Engineer: The target is an acyl carrier protein from Actinomycetes: MNRDIRAELTRMLSEEMSIAPERVHDDAGLIADLGFDSIAFTMGVVAIEERLGVVVSTERLLGCRTFGDIVAIVEAAGIPA

The starting minibinder is: SEEEEEDEEILEGMLAYLSRIREAIDEGDYRRAAELFREMKARYRDKPAYRIFMEARGEVGGDYERIRREFRRLRRERRRRRQ

Modelled complex:
Amino acid sequence: MNRDIRAELTRMLSEEMSIAPERVHDDAGLIADLGFDSIAFTMGVVAIEERLGVVVSTERLLGCRTFGDIVAIVEAAGIPA
Amino acid sequence: SEEEEEDEEILEGMLAYLSRIREAIDEGDYRRAAELFREMKARYRDKPAYRIFMEARGEVGGDYERIRREFRRLRRERRRRRQ
């Protein structure tokens, strides 16, 4: 895995959701700090699959509280079991 | 103008997609919500109004009337900058 998942997800949030990169860090609350609503979570599922090739269930993404939680899910999915 | 009419049609079309996506999410049908979002992107992402809509939604959230107002404000700003 030569990809910087954190950097790619930060770019995704900037390009798809207009979230300034400086607001994005592992402890940033998706809802409380970044303003995610249910639509934003759907956008995230689609964008993660399209940009990173990683399939994440909507239920799994809805369970994330912070940006770091998303990073962990995507990193786990990108590493062969 | 014709451009304004087209932009308004795109605005209302994208709001209709948001409504359908929200309904699908409320029903727990996340697969359908994702499919609807992909359809909306495929239909509108090459239109200038798409980026204006996405910016407006990102700034004001899920209130449809606020999205309409912000969309029109941002559109006016972009027109002024092009002159």

Analyst: All structures and binding effects here are computed rather than measured.

Engineer: Is the binder mutation F37W likely to hurt the interaction?

Analyst: Yes, it likely does. Binder Phe37, on helix 2, rests against target Met43 and Val46. With tryptophan there is no reliable docked structure, perhaps because the larger ring doesn't fit.

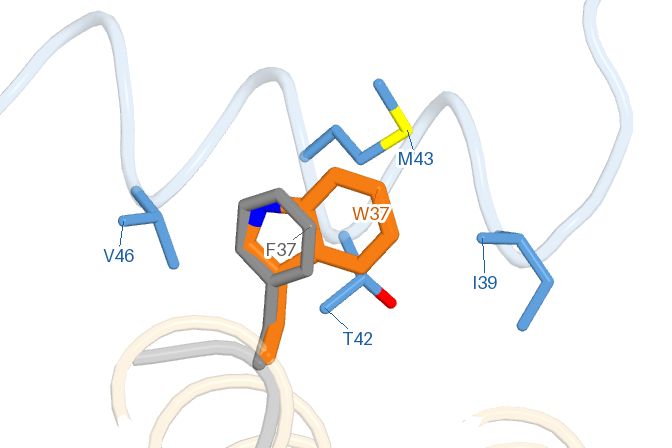
F37W is overlaid on the baseline's pose beside target Ile39, Thr42, Met43 and Val46, with the old side chain gray, the new one orange and target residues blue. Each close-up shows one of several predicted models, with close polar atoms joined by dashes; the text follows the consensus of the predictions, so the two can differ.

Engineer: How does K41Y/M54Q compare with the baseline?

Analyst: It probably underperforms. Binder Lys41 forms salt bridges with target Glu16 and Glu50, while binder Met54 lies against target Met43. The mutant's placement is uncertain; losing either the charge or the hydrophobic contact could be responsible.

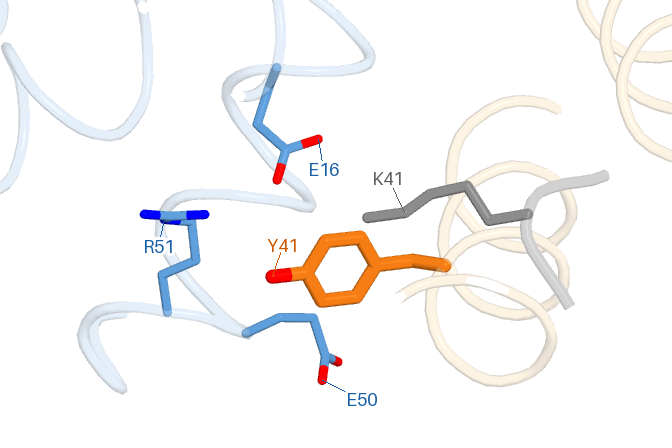
K41Y is shown with target Glu16, Glu50 and Arg51.

Engineer: Might A33T/A34Y be expected to bind more poorly?

Analyst: Yes, far poorer binding is expected. Both binder alanines graze target Thr42, and the second also brushes target Val46. No convincing complex emerges, so larger side chains may crowd this part of helix 2.

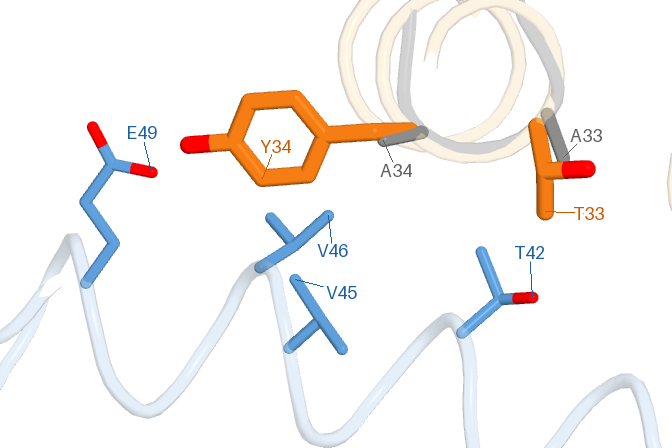
A33T/A34Y is overlaid on the baseline's pose near target Thr42, Val45, Val46 and Glu49.

Engineer: Is A33L/A34R predicted to retain less affinity than the baseline?

Analyst: Yes, it is predicted to retain much less. Enlarging the same alanines again leaves the docking uncertain. That fits crowding, though neither mutation can be blamed individually.

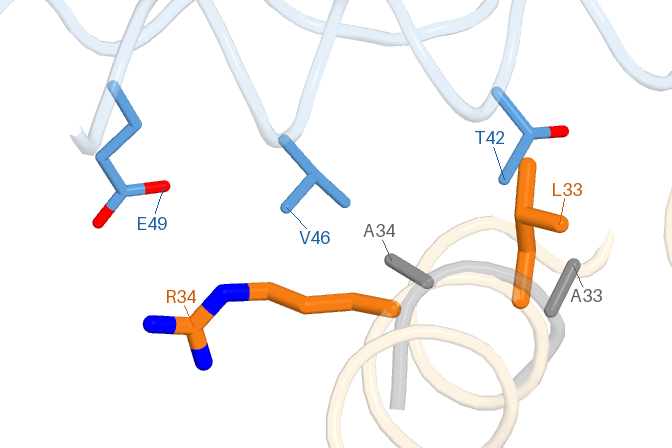
A33L/A34R is overlaid on the baseline's pose near target Thr42, Val46 and Glu49.

Engineer: What does R57K do to the strength of the complex?

Analyst: Nothing notable is predicted, so it isn't kept. On binder helix 3, lysine preserves arginine's salt bridge to target Asp37 while trading contact with target Met43 for Ile39. Either positive side chain seems to serve.

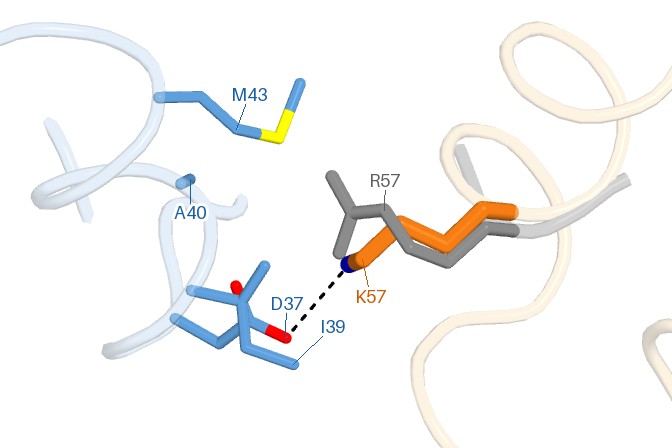
R57K is shown with target Asp37, Ile39, Ala40 and Met43.

Engineer: Is R22Q predicted to give tighter binding, making it worth synthesizing?

Analyst: Yes, it is predicted to bind better. Binder Arg22, on helix 1, only skims target Ile39, whereas glutamine hydrogen-bonds to target Ser38, which may explain the gain. This mutant becomes the baseline.

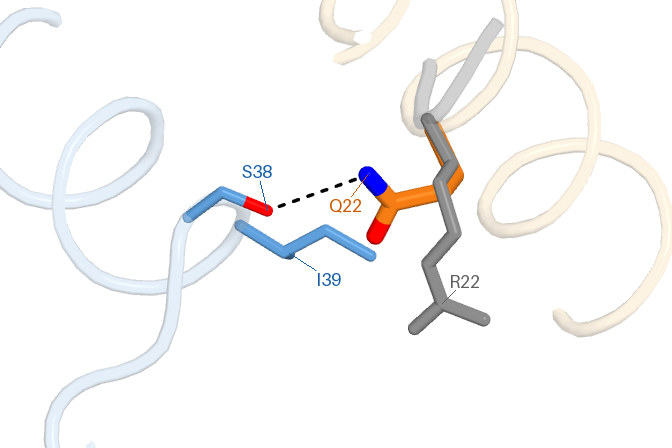
R22Q is shown with target Ser38 and Ile39.

Engineer: Is R38Q/M54T likely to hurt the interaction?

Analyst: Yes, it likely hurts badly. Binder Gln38 still meets target Val46 but lacks arginine's salt bridge to target Glu49. Binder Thr54 gives up methionine's contact with target Met43 and merely grazes target Glu15, Glu16 and Ser18. Either loss could matter.

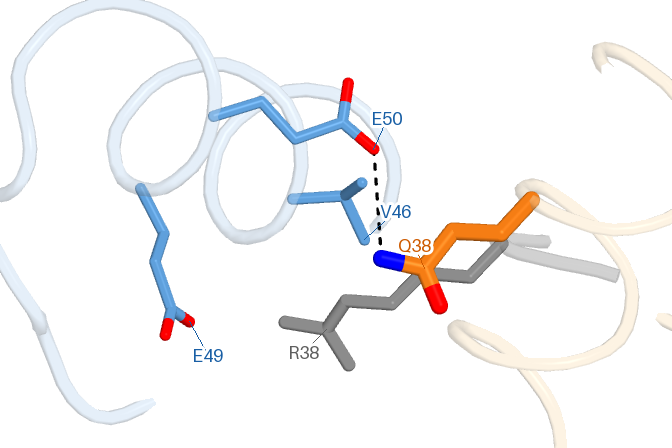
R38Q is shown with target Val46, Glu49 and Glu50.

Engineer: How does Y30H/G58Q measure up against the baseline?

Analyst: It probably outperforms it by a wide margin. Binder Gly58 hardly reaches target Met17 and Ser18, but glutamine settles against the target's Ser18 and Ile19 loop and hydrogen-bonds to its Leu34 backbone. Binder His30 keeps tyrosine's contact with target Thr58 but loses Glu59 and Leu62. Target Glu50 also switches its salt bridge from binder Arg45 to Arg38. Filling the space beside the loop is a plausible benefit, though the mutations aren't separated. Both carry forward.

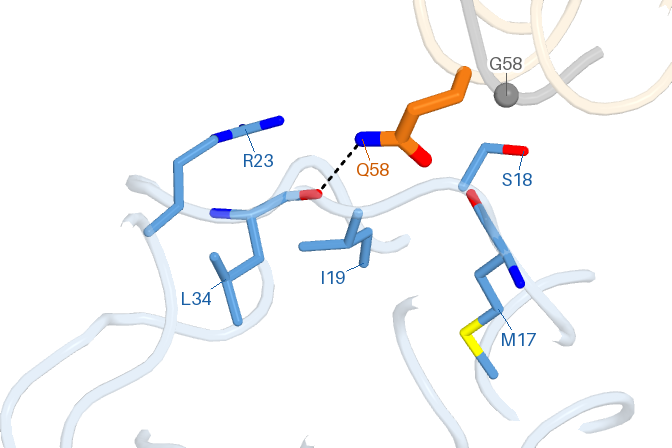
G58Q is shown with target Met17, Ser18, Ile19, Arg23 and Leu34.

Engineer: Should I expect A34R/K41H to bind more poorly?

Analyst: Yes, poorer binding is expected. Unlike alanine, binder Arg34 sits firmly against target Val45 and Val46 and hydrogen-bonds to target Thr58, so a large residue can fit there. But binder His41 replaces lysine's salt bridges with a hydrogen bond to target Glu16, a loss that may outweigh those gains.

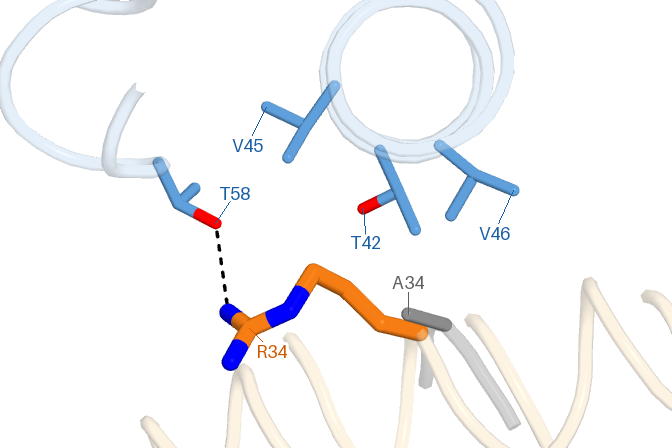
A34R is shown with target Thr42, Val45, Val46 and Thr58.

Engineer: Is I25V/H30N expected to retain less affinity than the baseline?

Analyst: Yes, its predicted affinity is far lower. Binder Val25 keeps isoleucine's contacts with target Ser38 and Ile39, binder Asn30 hydrogen-bonds to target Thr58, and both reach target Thr42. However, the binder shifts. Although its Ile21 and Ala34 gain contacts, its Phe37 and Arg38 leave target Val46, and the bridge to target Glu49 breaks. That rearrangement may be the cost.

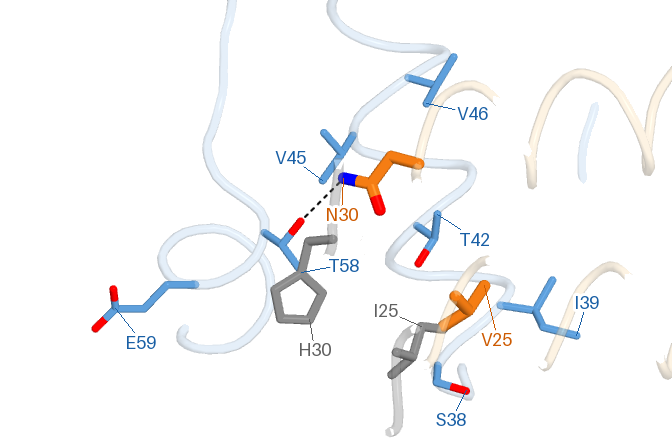
I25V/H30N is shown with target Ser38, Ile39, Thr42, Val46 and Thr58.

Engineer: What does Q58R do to the strength of the complex?

Analyst: It is predicted to weaken it. Like glutamine, binder Arg58 lies against target Ser18 and Ile19 and bonds to the target's Leu34 backbone, so the contacts don't explain the drop.

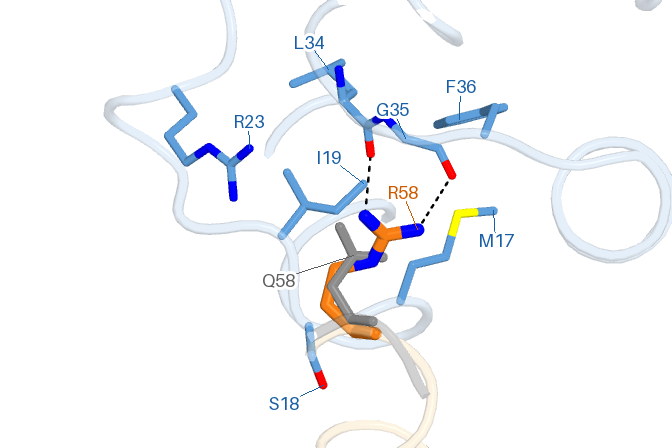
Q58R is shown with target Ser18, Ile19, Arg23 and Leu34.

Engineer: Is R51Q/R57K worth making, judging by its predicted affinity?

Analyst: Yes, tighter binding is predicted. Binder Arg51 has no lasting target contact, while glutamine lightly touches target Glu15 and Ser18. Binder Lys57 keeps the bridge to target Asp37 and adds contact with Ile39, though binder Gln22 loses its hydrogen bond. R57K alone looks neutral on the starting design, which hints at R51Q, but the background now differs. Both join the baseline.

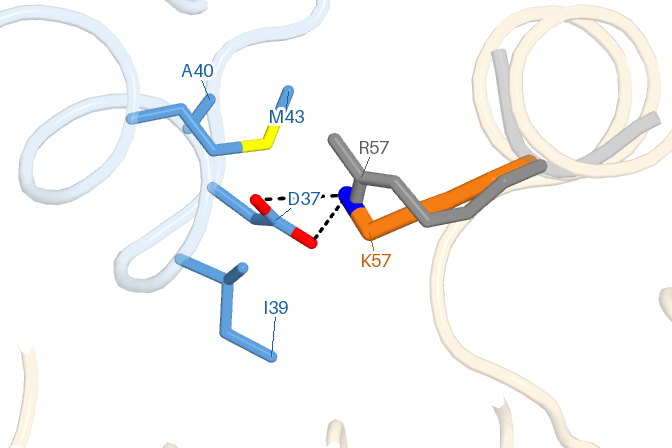
R57K is shown with target Asp37, Ile39, Ala40 and Met43.

Engineer: Is F37Y likely to harm the interaction?

Analyst: No, it probably stays the same. Binder Tyr37 still covers target Met43 and Val46 and adds a hydrogen bond to target Glu16, which may only repay the cost of stripping water from those polar groups. The baseline keeps phenylalanine.

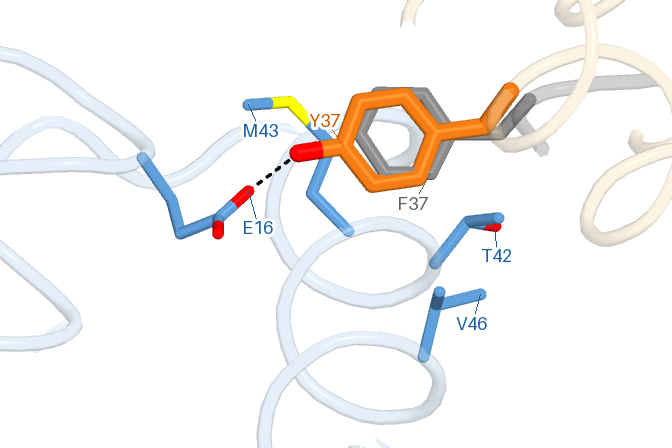
F37Y is shown with target Glu16, Thr42, Met43 and Val46.

Engineer: How does K57E compare with the baseline?

Analyst: It probably underperforms severely. Binder Lys57 pairs with target Asp37 and leans on target Ile39. Glutamate loses both contacts and puts a negative charge beside that aspartate, suggesting repulsion.

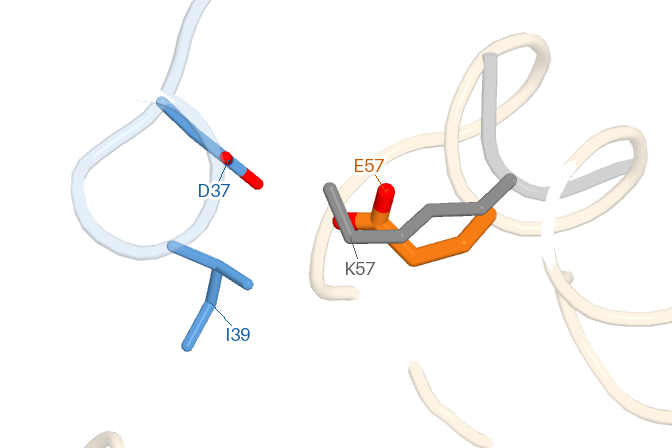
K57E is shown with target Asp37 and Ile39.

Engineer: Might R79A be expected to bind more poorly?

Analyst: No, similar binding is expected. Neither side chain at this helix 4 position steadily touches the target. Binder Gln22 regains its hydrogen bond to target Ser38 without evident benefit, and the baseline stands.

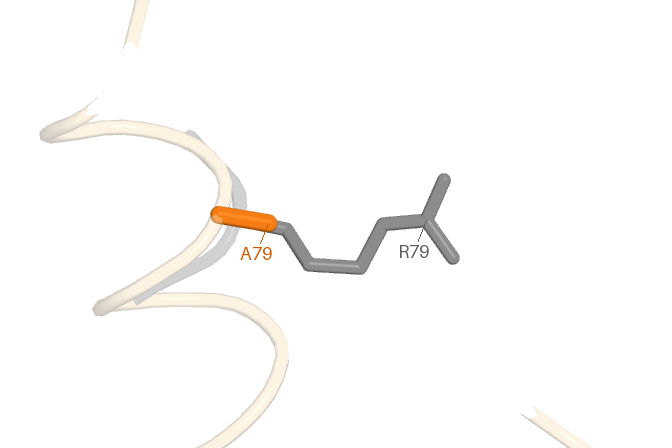
R79A is shown with no target residue near enough to draw.

Engineer: Is R82A predicted to retain less affinity?

Analyst: No, computed affinity is about the same. Binder position 82, also on helix 4, makes no lasting target contact before or after. The mutation isn't kept.

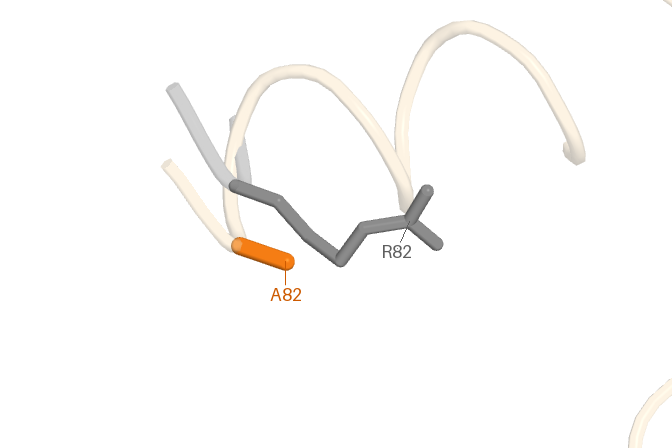
R82A is shown with no target residue within drawing range.

Engineer: What does F37V do to the strength of the complex?

Analyst: It is predicted to strengthen it. Binder Val37 keeps the contacts with target Met43 and Val46 and adds Thr42, although binder Arg38 loses its bridge to target Glu50. A compact, branched side chain may fit this target helix better than a ring. This becomes the baseline.

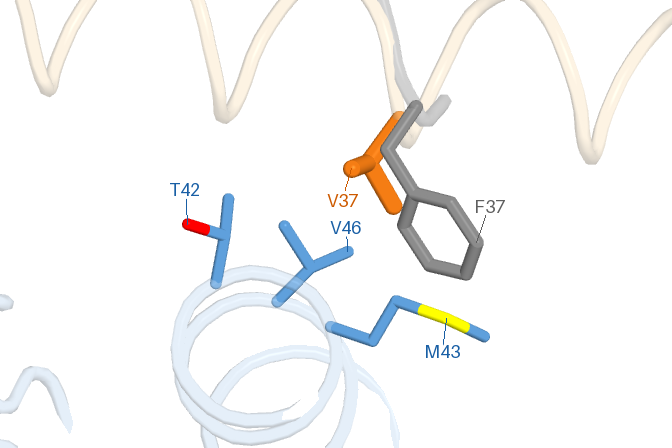
F37V is shown with target Thr42, Met43 and Val46.

Engineer: Does the predicted affinity of Q22F/K41H make it worth synthesizing?

Analyst: No, it is predicted to bind far worse. Binder Phe22, like the glutamine it replaces, only brushes target Ser38 and Ile39. Binder His41 exchanges the bridges to target Glu16 and Glu50 for glancing contacts, and binder Gln58 slips off target Ile19. The lost charge is a reasonable suspect, though no mutant changes binder Lys41 alone.

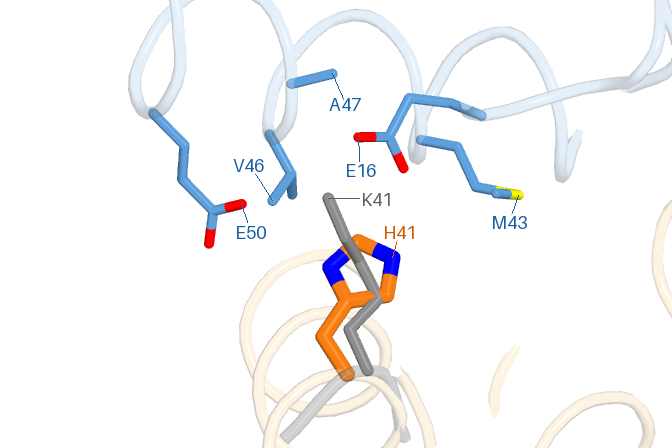
K41H is shown with target Glu16, Met43, Val46, Ala47 and Glu50.

Engineer: Which design comes out best overall?

Analyst: The one carrying R22Q/Y30H/F37V/R51Q/R57K/G58Q, which has a confidently modelled interface and is predicted to bind far better than the start: SEEEEEDEEILEGMLAYLSRIQEAIDEGDHRRAAELVREMKARYRDKPAYQIFMEAKQEVGGDYERIRREFRRLRRERRRRRQ

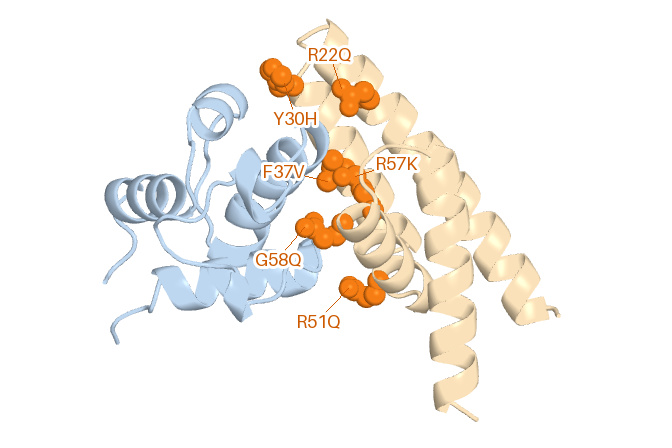
The whole final complex shows the target in pale blue and the binder in pale orange, with side chains that differ from the start as orange spheres.

Engineer: What does this target want from a binder?

Analyst: The predictions favor a hydrophobic center bordered by positive charges. Binder Leu18, Ile21 and Ile25 gather around target Ile39, binder Met54 covers target Met43, and the binder's compact Val37 meets target Thr42, Met43 and Val46.

Around that center, binder Arg38 pairs with target Glu49, binder Lys41 with target Glu16 and Glu50, binder Arg45 with target Glu50, and binder Lys57 with target Asp37. Glutamine is favored over arginine at binder position 58, beside target Ser18, Ile19 and Leu34, while binder His30 rests on target Thr58. Binder Gln22 and Gln51 accompany predicted gains but make no firm final contacts.

The predictions disfavor tryptophan at binder position 37 and a negative charge at 57. Judging only from paired mutations, they also discourage enlarging binder Ala33 and Ala34 together, shrinking its Ile25 and His30 together, or replacing its Arg38, Lys41 or Met54.